# Shaping a nanobody to fit a STAS domain

A protein surface that mixes hydrocarbon with charge poses a chemical dilemma. Covering its nonpolar side chains releases water and favors association, but burying a charge or backbone amide without a partner costs energy. Our target, a STAS domain-containing protein from an unclassified Lebetimonas, offers such a mixture across helices, a strand and loops. The binder is a nanobody with three variable loops, CDR1, CDR2 and CDR3. Nothing here was measured: all structures and effects on binding are model predictions.

Target sequence: MGVLKSYTGKKVLIRPQGFLDSQNASLIITPQDINNFINRKIKYVSIDFGKIISVNISGMRFLNDIFERLYKNNIECAIFSANKQIVDISLRIENRYFNIYENEEVEKLFTSEEIITKDIYICCIKFNNF

Starting nanobody: QVQLQESGGGLVQAGGSLRLSCATSTHILSLQEVAWFRQAPGKEREFVAVLRINGGRTDYANSVKNRFTISRDNAKNTVYLQMNSLKPEDTAVYYCAASGIILSSYDYDKFDNWGQGTQVTVSS

Computed backbone of the complex, before any changes:
Amino acid sequence: MGVLKSYTGKKVLIRPQGFLDSQNASLIITPQDINNFINRKIKYVSIDFGKIISVNISGMRFLNDIFERLYKNNIECAIFSANKQIVDISLRIENRYFNIYENEEVEKLFTSEEIITKDIYICCIKFNNF
Amino acid sequence: QVQLQESGGGLVQAGGSLRLSCATSTHILSLQEVAWFRQAPGKEREFVAVLRINGGRTDYANSVKNRFTISRDNAKNTVYLQMNSLKPEDTAVYYCAASGIILSSYDYDKFDNWGQGTQVTVSS
Repeated sequence: MGVLKSYTGKKVLIRPQGFLDSQNASLIITPQDINNFINRKIKYVSIDFGKIISVNISGMRFLNDIFERLYKNNIECAIFSANKQIVDISLRIENRYFNIYENEEVEKLFTSEEIITKDIYICCIKFNNF
Repeated sequence: QVQLQESGGGLVQAGGSLRLSCATSTHILSLQEVAWFRQAPGKEREFVAVLRINGGRTDYANSVKNRFTISRDNAKNTVYLQMNSLKPEDTAVYYCAASGIILSSYDYDKFDNWGQGTQVTVSS
């Protein structure tokens, strides 16, 4: 049982609900999803946390491990619209492979295939790996 | 909880330069945005400059544009504000602030981690 993935160009948008722990983090992005993203040459994967009720640190760490695998395949990852408690938990992850955007409007500015300005959007993955 | 410590404030003559430092208690790459604000006596706290850690993007208030430069040293977990061509109206307490998310605006109430401030006084 997976979460629906919306493909637009080289971007994937995922809108899960409920809670996140280490057991259900693989339902958000499955091994098959990872293979599909690589085969389609996806550049951005973003997860809408607006309907995530709660998370624990083990769930966020597991999701970050998935993001690391995507980063190694040149896929930039982000979450957006996370509540304060989720942001606080995410900040405790030492080697984060994802950006945290306030909302979807900000996320779109950094993940659009058509950059409206000459702004360079570089996900935190590049800096976290130096 | 991220802890922020400003330093480098002091008294300087108009036209002079000063560099403020903001040391962070955590690895700077674990933050998303670090900003400087300032507050003059009797005024509201106002945005000065921001550095988006991912991508290195910077932004400045119009009043300091081309005179102030925000930068960082990842090895020292420190963000700097280089202030050149200082004017008496730059006199204020300068605050470092951090956000764990990439924000849509730089309103001070969107930042939840603050230093205690450092006084900058520019005399004529």

Residues are numbered sequentially along each chain, without an antibody numbering scheme. Mutations always refer to the nanobody. Each variant is built on and compared with the baseline, the best design up to that point. The first baseline is the starting nanobody, which the model cannot place on the target with confidence.

## G100Q/I102V

The CDR3 pair G100Q/I102V is predicted to weaken binding. Glutamine adds a polar side chain where there was none, and valine trims a carbon from isoleucine. Neither design docks reliably, so contacts cannot explain the decline.

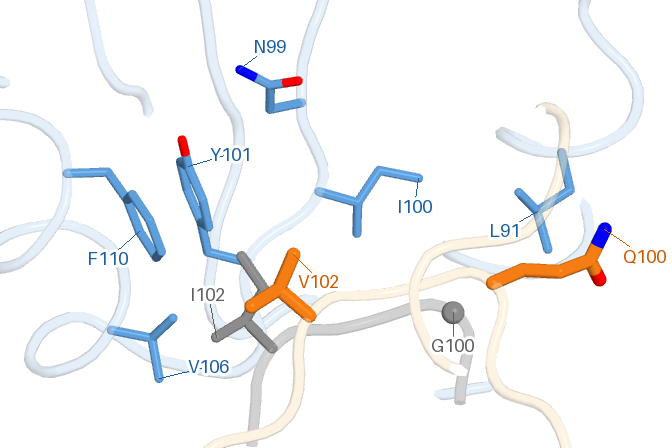
G100Q and I102V are shown with target L91, I100, Y101 and F110, with old side chains in gray, new ones in orange and target residues in blue. Dashes in these pictures mark polar contacts in a single prediction; the discussion ignores those that don't recur across predictions.

## S30V/L31F/S104L

With S30V/L31F in CDR1 and S104L in CDR3, predicted affinity decreases. Two hydroxyls give way to hydrocarbon, and a leucine becomes aromatic. The placement stays uncertain, suggesting that extra nonpolar surface is not enough to define an interface.

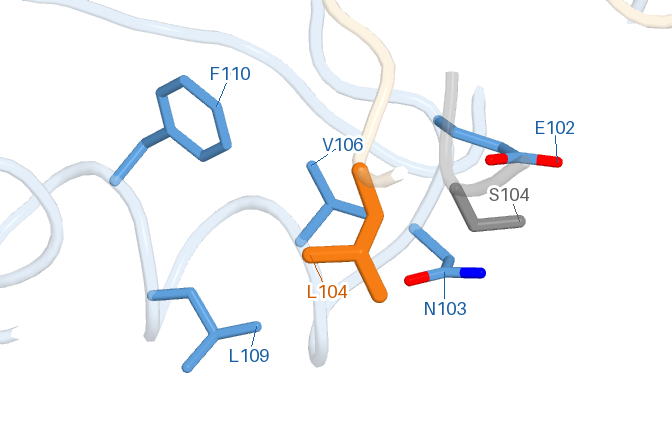
S104L is shown with target E102, N103, V106 and F110.

## L31F/D112F

Combining L31F in CDR1 with D112F in CDR3 leaves predicted binding essentially unchanged. Two rings are added and a negative charge is removed, but no dependable contacts emerge. The baseline is retained.

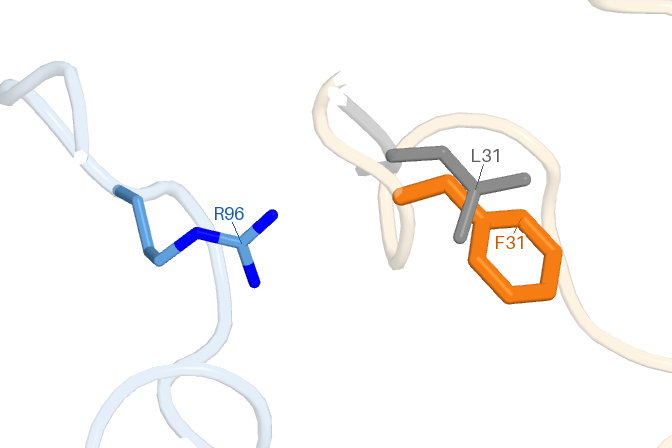
L31F is shown with target R96.

## S30M/R57H/I102W

S30M/R57H/I102W, one mutation in each of CDR1, CDR2 and CDR3, is expected to hurt binding. It enlarges two side chains and replaces arginine with a mostly neutral ring. Without a trustworthy complex, the cause remains open.

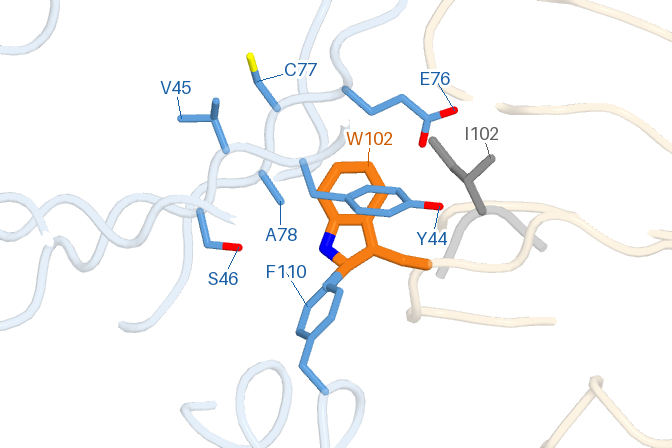
I102W is shown with target Y44, V45, E76 and F110, with the old binder laid onto the new pose.

## I101T/I102T/L103W

For I101T/I102T/L103W, three consecutive CDR3 mutations, the predicted effect is negative. Threonine keeps isoleucine's branch near the backbone but brings a hydroxyl, while tryptophan adds bulk. A more polar loop may be harder to bury, though no reliable structure supports that inference.

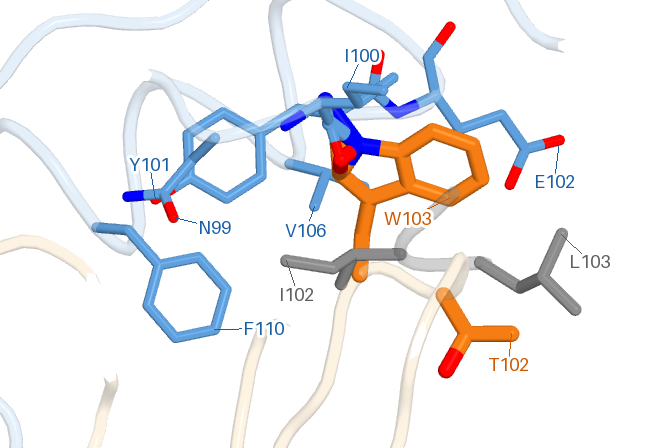
I102T and L103W are shown with target I100, Y101, E102 and F110.

## N54S/L103Y/S105L

N54S in CDR2, together with L103Y/S105L in CDR3, is predicted to impair binding. One polar side chain shrinks and two CDR3 side chains grow. Docking is again too uncertain to say which change matters.

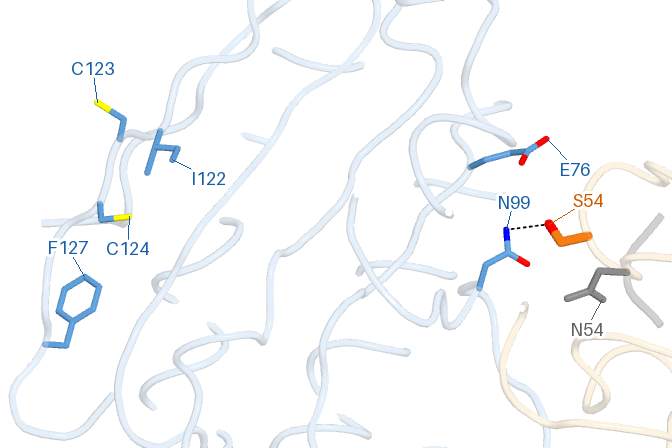
N54S is shown with target E76, N99, I122 and F127.

## I101V/L103P

The CDR3 mutations I101V/L103P are predicted to strengthen binding. The nanobody now takes up a well-defined position. Its V101 rests against target V87 in a helix, target I100 in the strand and the adjoining target E102. Its P103 only grazes target E102 and V106.

Proline restricts backbone rotation, so it may contribute by shaping the loop, while valine supplies a compact nonpolar contact. Because the two arrive together, their effects cannot be separated. Both enter the baseline.

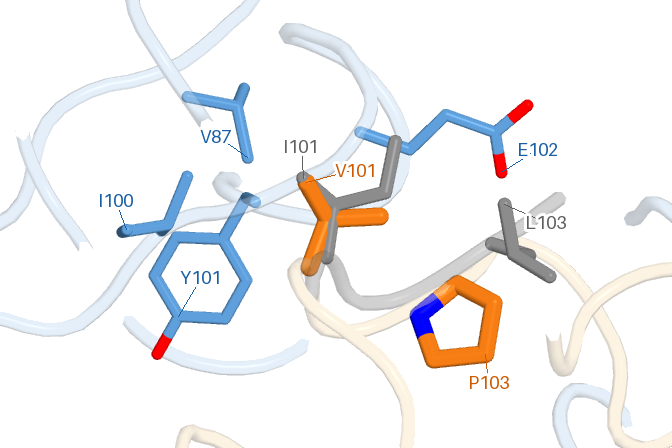
I101V and L103P are shown with target V87, I100, Y101 and E102.

## R57I/G100I

When R57I in CDR2 joins G100I in CDR3, predicted affinity increases. Nanobody R57 lay against target F110, with its positive charge close to target K118. I57 removes that likely repulsion and touches target K118 and I122. Nanobody G100 made only glancing contact with target V87, L91 and I100. Isoleucine packs against all three, plus target S90 and R96, plausibly filling space that glycine left empty.

Contacts shift elsewhere too. Nanobody I102 gains contact with target Y121, and nanobody Y106 with target I125, while nanobody D112 comes near the like-charged target D88. Nanobody Q32 loses its hydrogen bond and packing with target I100, and nanobody F47 leaves target K126. The gain belongs to this whole rearrangement, and both mutations are carried forward.

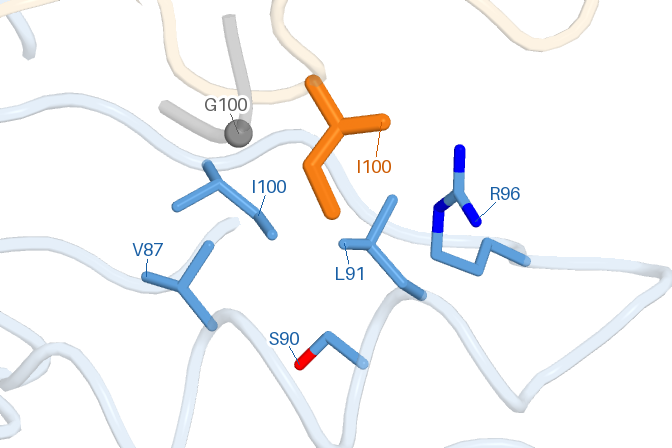
G100I is shown with target V87, S90, L91, R96 and I100.

## E33L/I102F/Y106W

E33L in CDR1, combined with I102F/Y106W in CDR3, is predicted to improve binding greatly. Nanobody E33 donated or accepted a hydrogen bond with target Y121, whereas L33 has no persistent target contact. Nanobody F102 keeps the partners that isoleucine had: backbone hydrogen bonds to target I100 and E102, and packing against target Y101, F110 and Y121. Nanobody Y106 touched target I125, and the broader W106 also covers target Y121 and I122.

Phenylalanine may fit its three aromatic neighbors more closely, tryptophan may bury more of the helix surface, and leucine may spare the cost of burying a carboxylate. None of these explanations is tested separately. The triple mutant becomes the baseline.

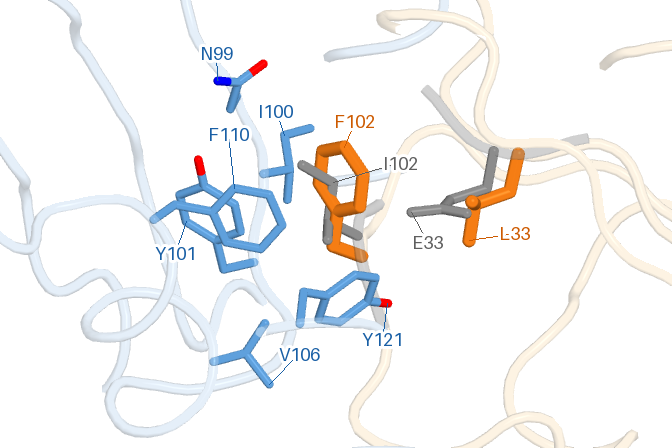
I102F and E33L are shown with target I100, Y101, F110 and Y121.

## I57R/I100G/P103L

I57R in CDR2 with I100G/P103L in CDR3 is predicted to weaken binding sharply, and the model can no longer place the nanobody reliably. In the baseline, I57 covers target I122, nanobody I100 fills the patch around target V87 and L91, and the backbone of P103 accepts a hydrogen bond from target Y121. Arginine and glycine were compatible with a defined complex earlier, alongside P103. Losing packing and loop rigidity together may be what undoes this one.

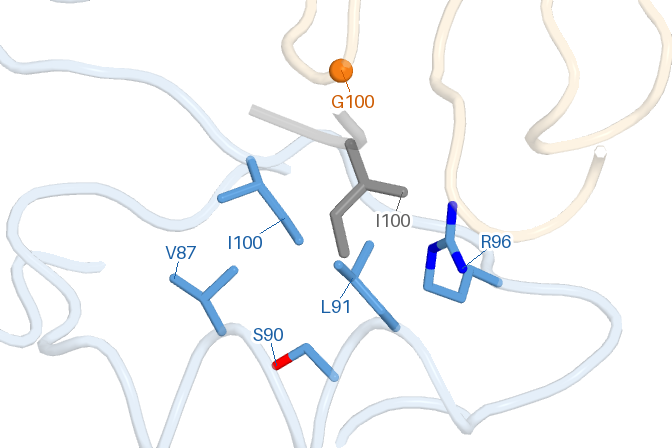
I100G is shown with target V87, S90, L91, R96 and I100.

## I100V/F102L/N113V

The predicted effect of I100V/F102L/N113V, all in CDR3, is negative. Nanobody V100 still reaches target L91 and R96 but loses target V87, S90 and I100. Nanobody L102 preserves phenylalanine's backbone bonds and aromatic partners, and V113 gives up asparagine's faint contact with target L91. The clearest loss is at position 100, where one carbon fewer seems to leave the patch underfilled, though the other mutations may contribute.

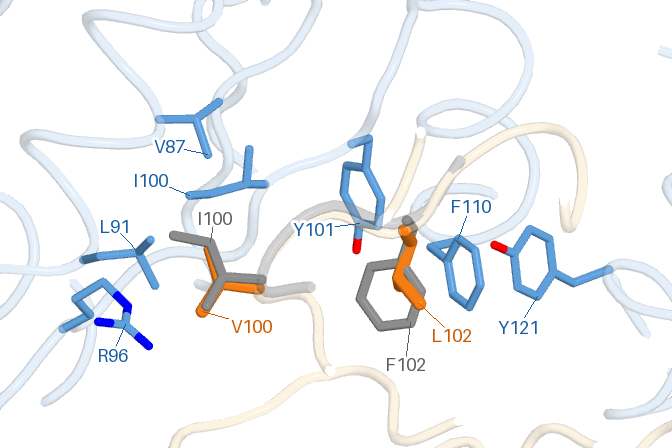
F102L and I100V are shown with target V87, L91, R96, Y101, F110 and Y121.

## I100M/F102M

With I100M/F102M in CDR3, predicted affinity decreases steeply. The baseline residues pack against the target's V87/L91 patch and its aromatic cluster, respectively, but the double methionine variant has no dependable docking position. Methionine is nonpolar, yet unbranched and flexible, which suggests that these sites need shape as well as hydrophobicity.

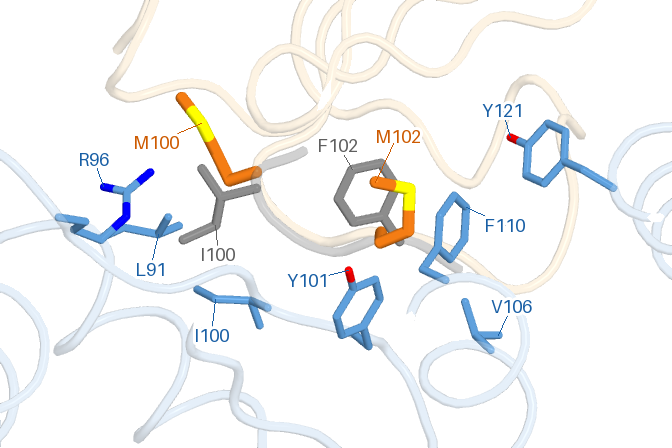
F102M and I100M are shown with target L91, R96, Y101, F110 and Y121.

## D59Y/F102L/S105I

D59Y in CDR2 plus F102L/S105I in CDR3 is expected to hurt binding badly, and the complex becomes uncertain. Tyrosine cannot reproduce the salt bridge from nanobody D59 to target K126. Leucine removes the ring from the aromatic cluster, and isoleucine enlarges a serine that only brushed target I125. Since L102 docked in an earlier variant, it is unlikely to explain the collapse alone.

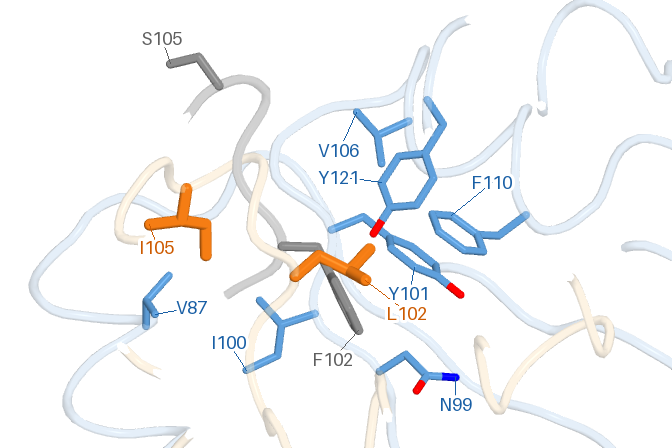
F102L and S105I are shown with target I100, Y101, F110 and Y121.

## D59Y/S104A

Pairing D59Y in CDR2 with S104A in CDR3 is predicted to impair binding. Nanobody Y59 keeps contact with target I122 and lies against target K126, but the salt bridge is gone. Nanobody A104 retains the backbone hydrogen bond to target E102 while losing serine's side-chain bond to that residue and its contact with target F130. The complex holds, so these polar interactions appear to reinforce it without being indispensable.

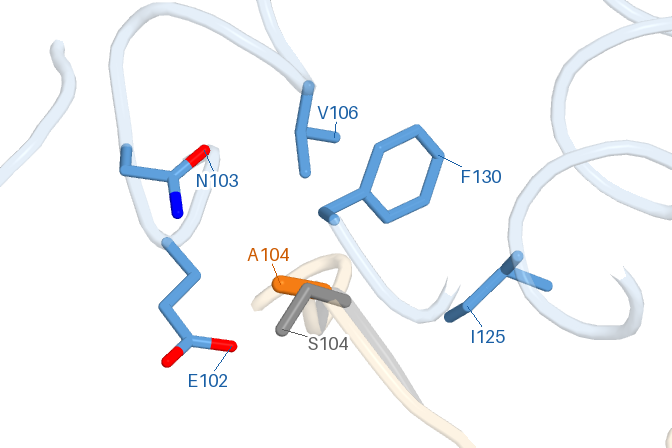
S104A is shown with target E102, V106, I125 and F130.

## D59E/S104L

D59E/S104L, again in CDR2 and CDR3, produces a large decrease in predicted affinity and leaves no reliable placement. Glutamate preserves the charge that paired with target K126 but extends it by one carbon. Leucine removes the hydroxyl that bonded to target E102 and adds bulk. Since alanine at position 104 still allows docking, crowding is a plausible cause, although a misplaced charge at 59 cannot be excluded.

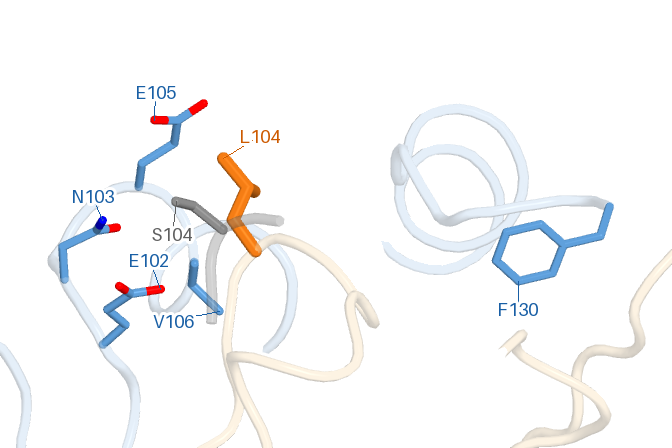
S104L is shown with target E102, N103, V106 and F130.

## The resulting design

The best design is the baseline established by E33L/I102F/Y106W, which also carries I101V/L103P and R57I/G100I. It is predicted to bind far more strongly than the starting nanobody, through a confidently modelled interface.

Final nanobody: QVQLQESGGGLVQAGGSLRLSCATSTHILSLQLVAWFRQAPGKEREFVAVLRINGGITDYANSVKNRFTISRDNAKNTVYLQMNSLKPEDTAVYYCAASIVFPSSWDYDKFDNWGQGTQVTVSS

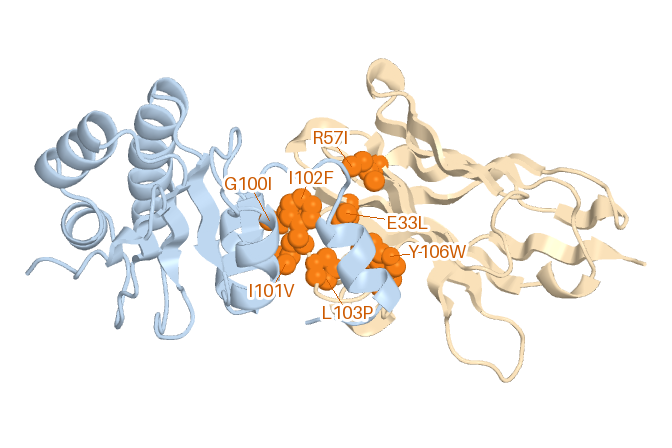
The whole final complex is shown with the target in pale blue, the nanobody in pale orange and side chains that differ from the start as orange spheres.

## What this target asks of a binder

The predictions favor an interface carried by CDR3, with a backbone that hydrogen-bonds to target I100 and E102 and nonpolar side chains fitted around it. On the nanobody, that means isoleucine at 100 for the target's V87/L91 patch, compact valine at 101, and phenylalanine at 102 among target Y101, F110 and Y121. Proline at 103 probably steadies the loop, and tryptophan at 106 spans target Y121, I122 and I125. In CDR2, nonpolar I57 covers target I122.

The favored polar partners are small S104 and positive K110 for target E102, and negative D59 for target K126. At the edges, the backbone of nanobody S30 bonds to target R96 and framework V2 touches target L91, while framework K65 remains near the like-charged target K126.

The predictions argue against shrinking position 100, placing flexible chains at 100 and 102, adding bulk at 104, or giving up the aspartate at 59. Because every variant combines mutations, these preferences are inferred from groups. Together they favor closely fitted hydrophobic side chains that leave the neighboring hydrogen bonds and salt bridges intact.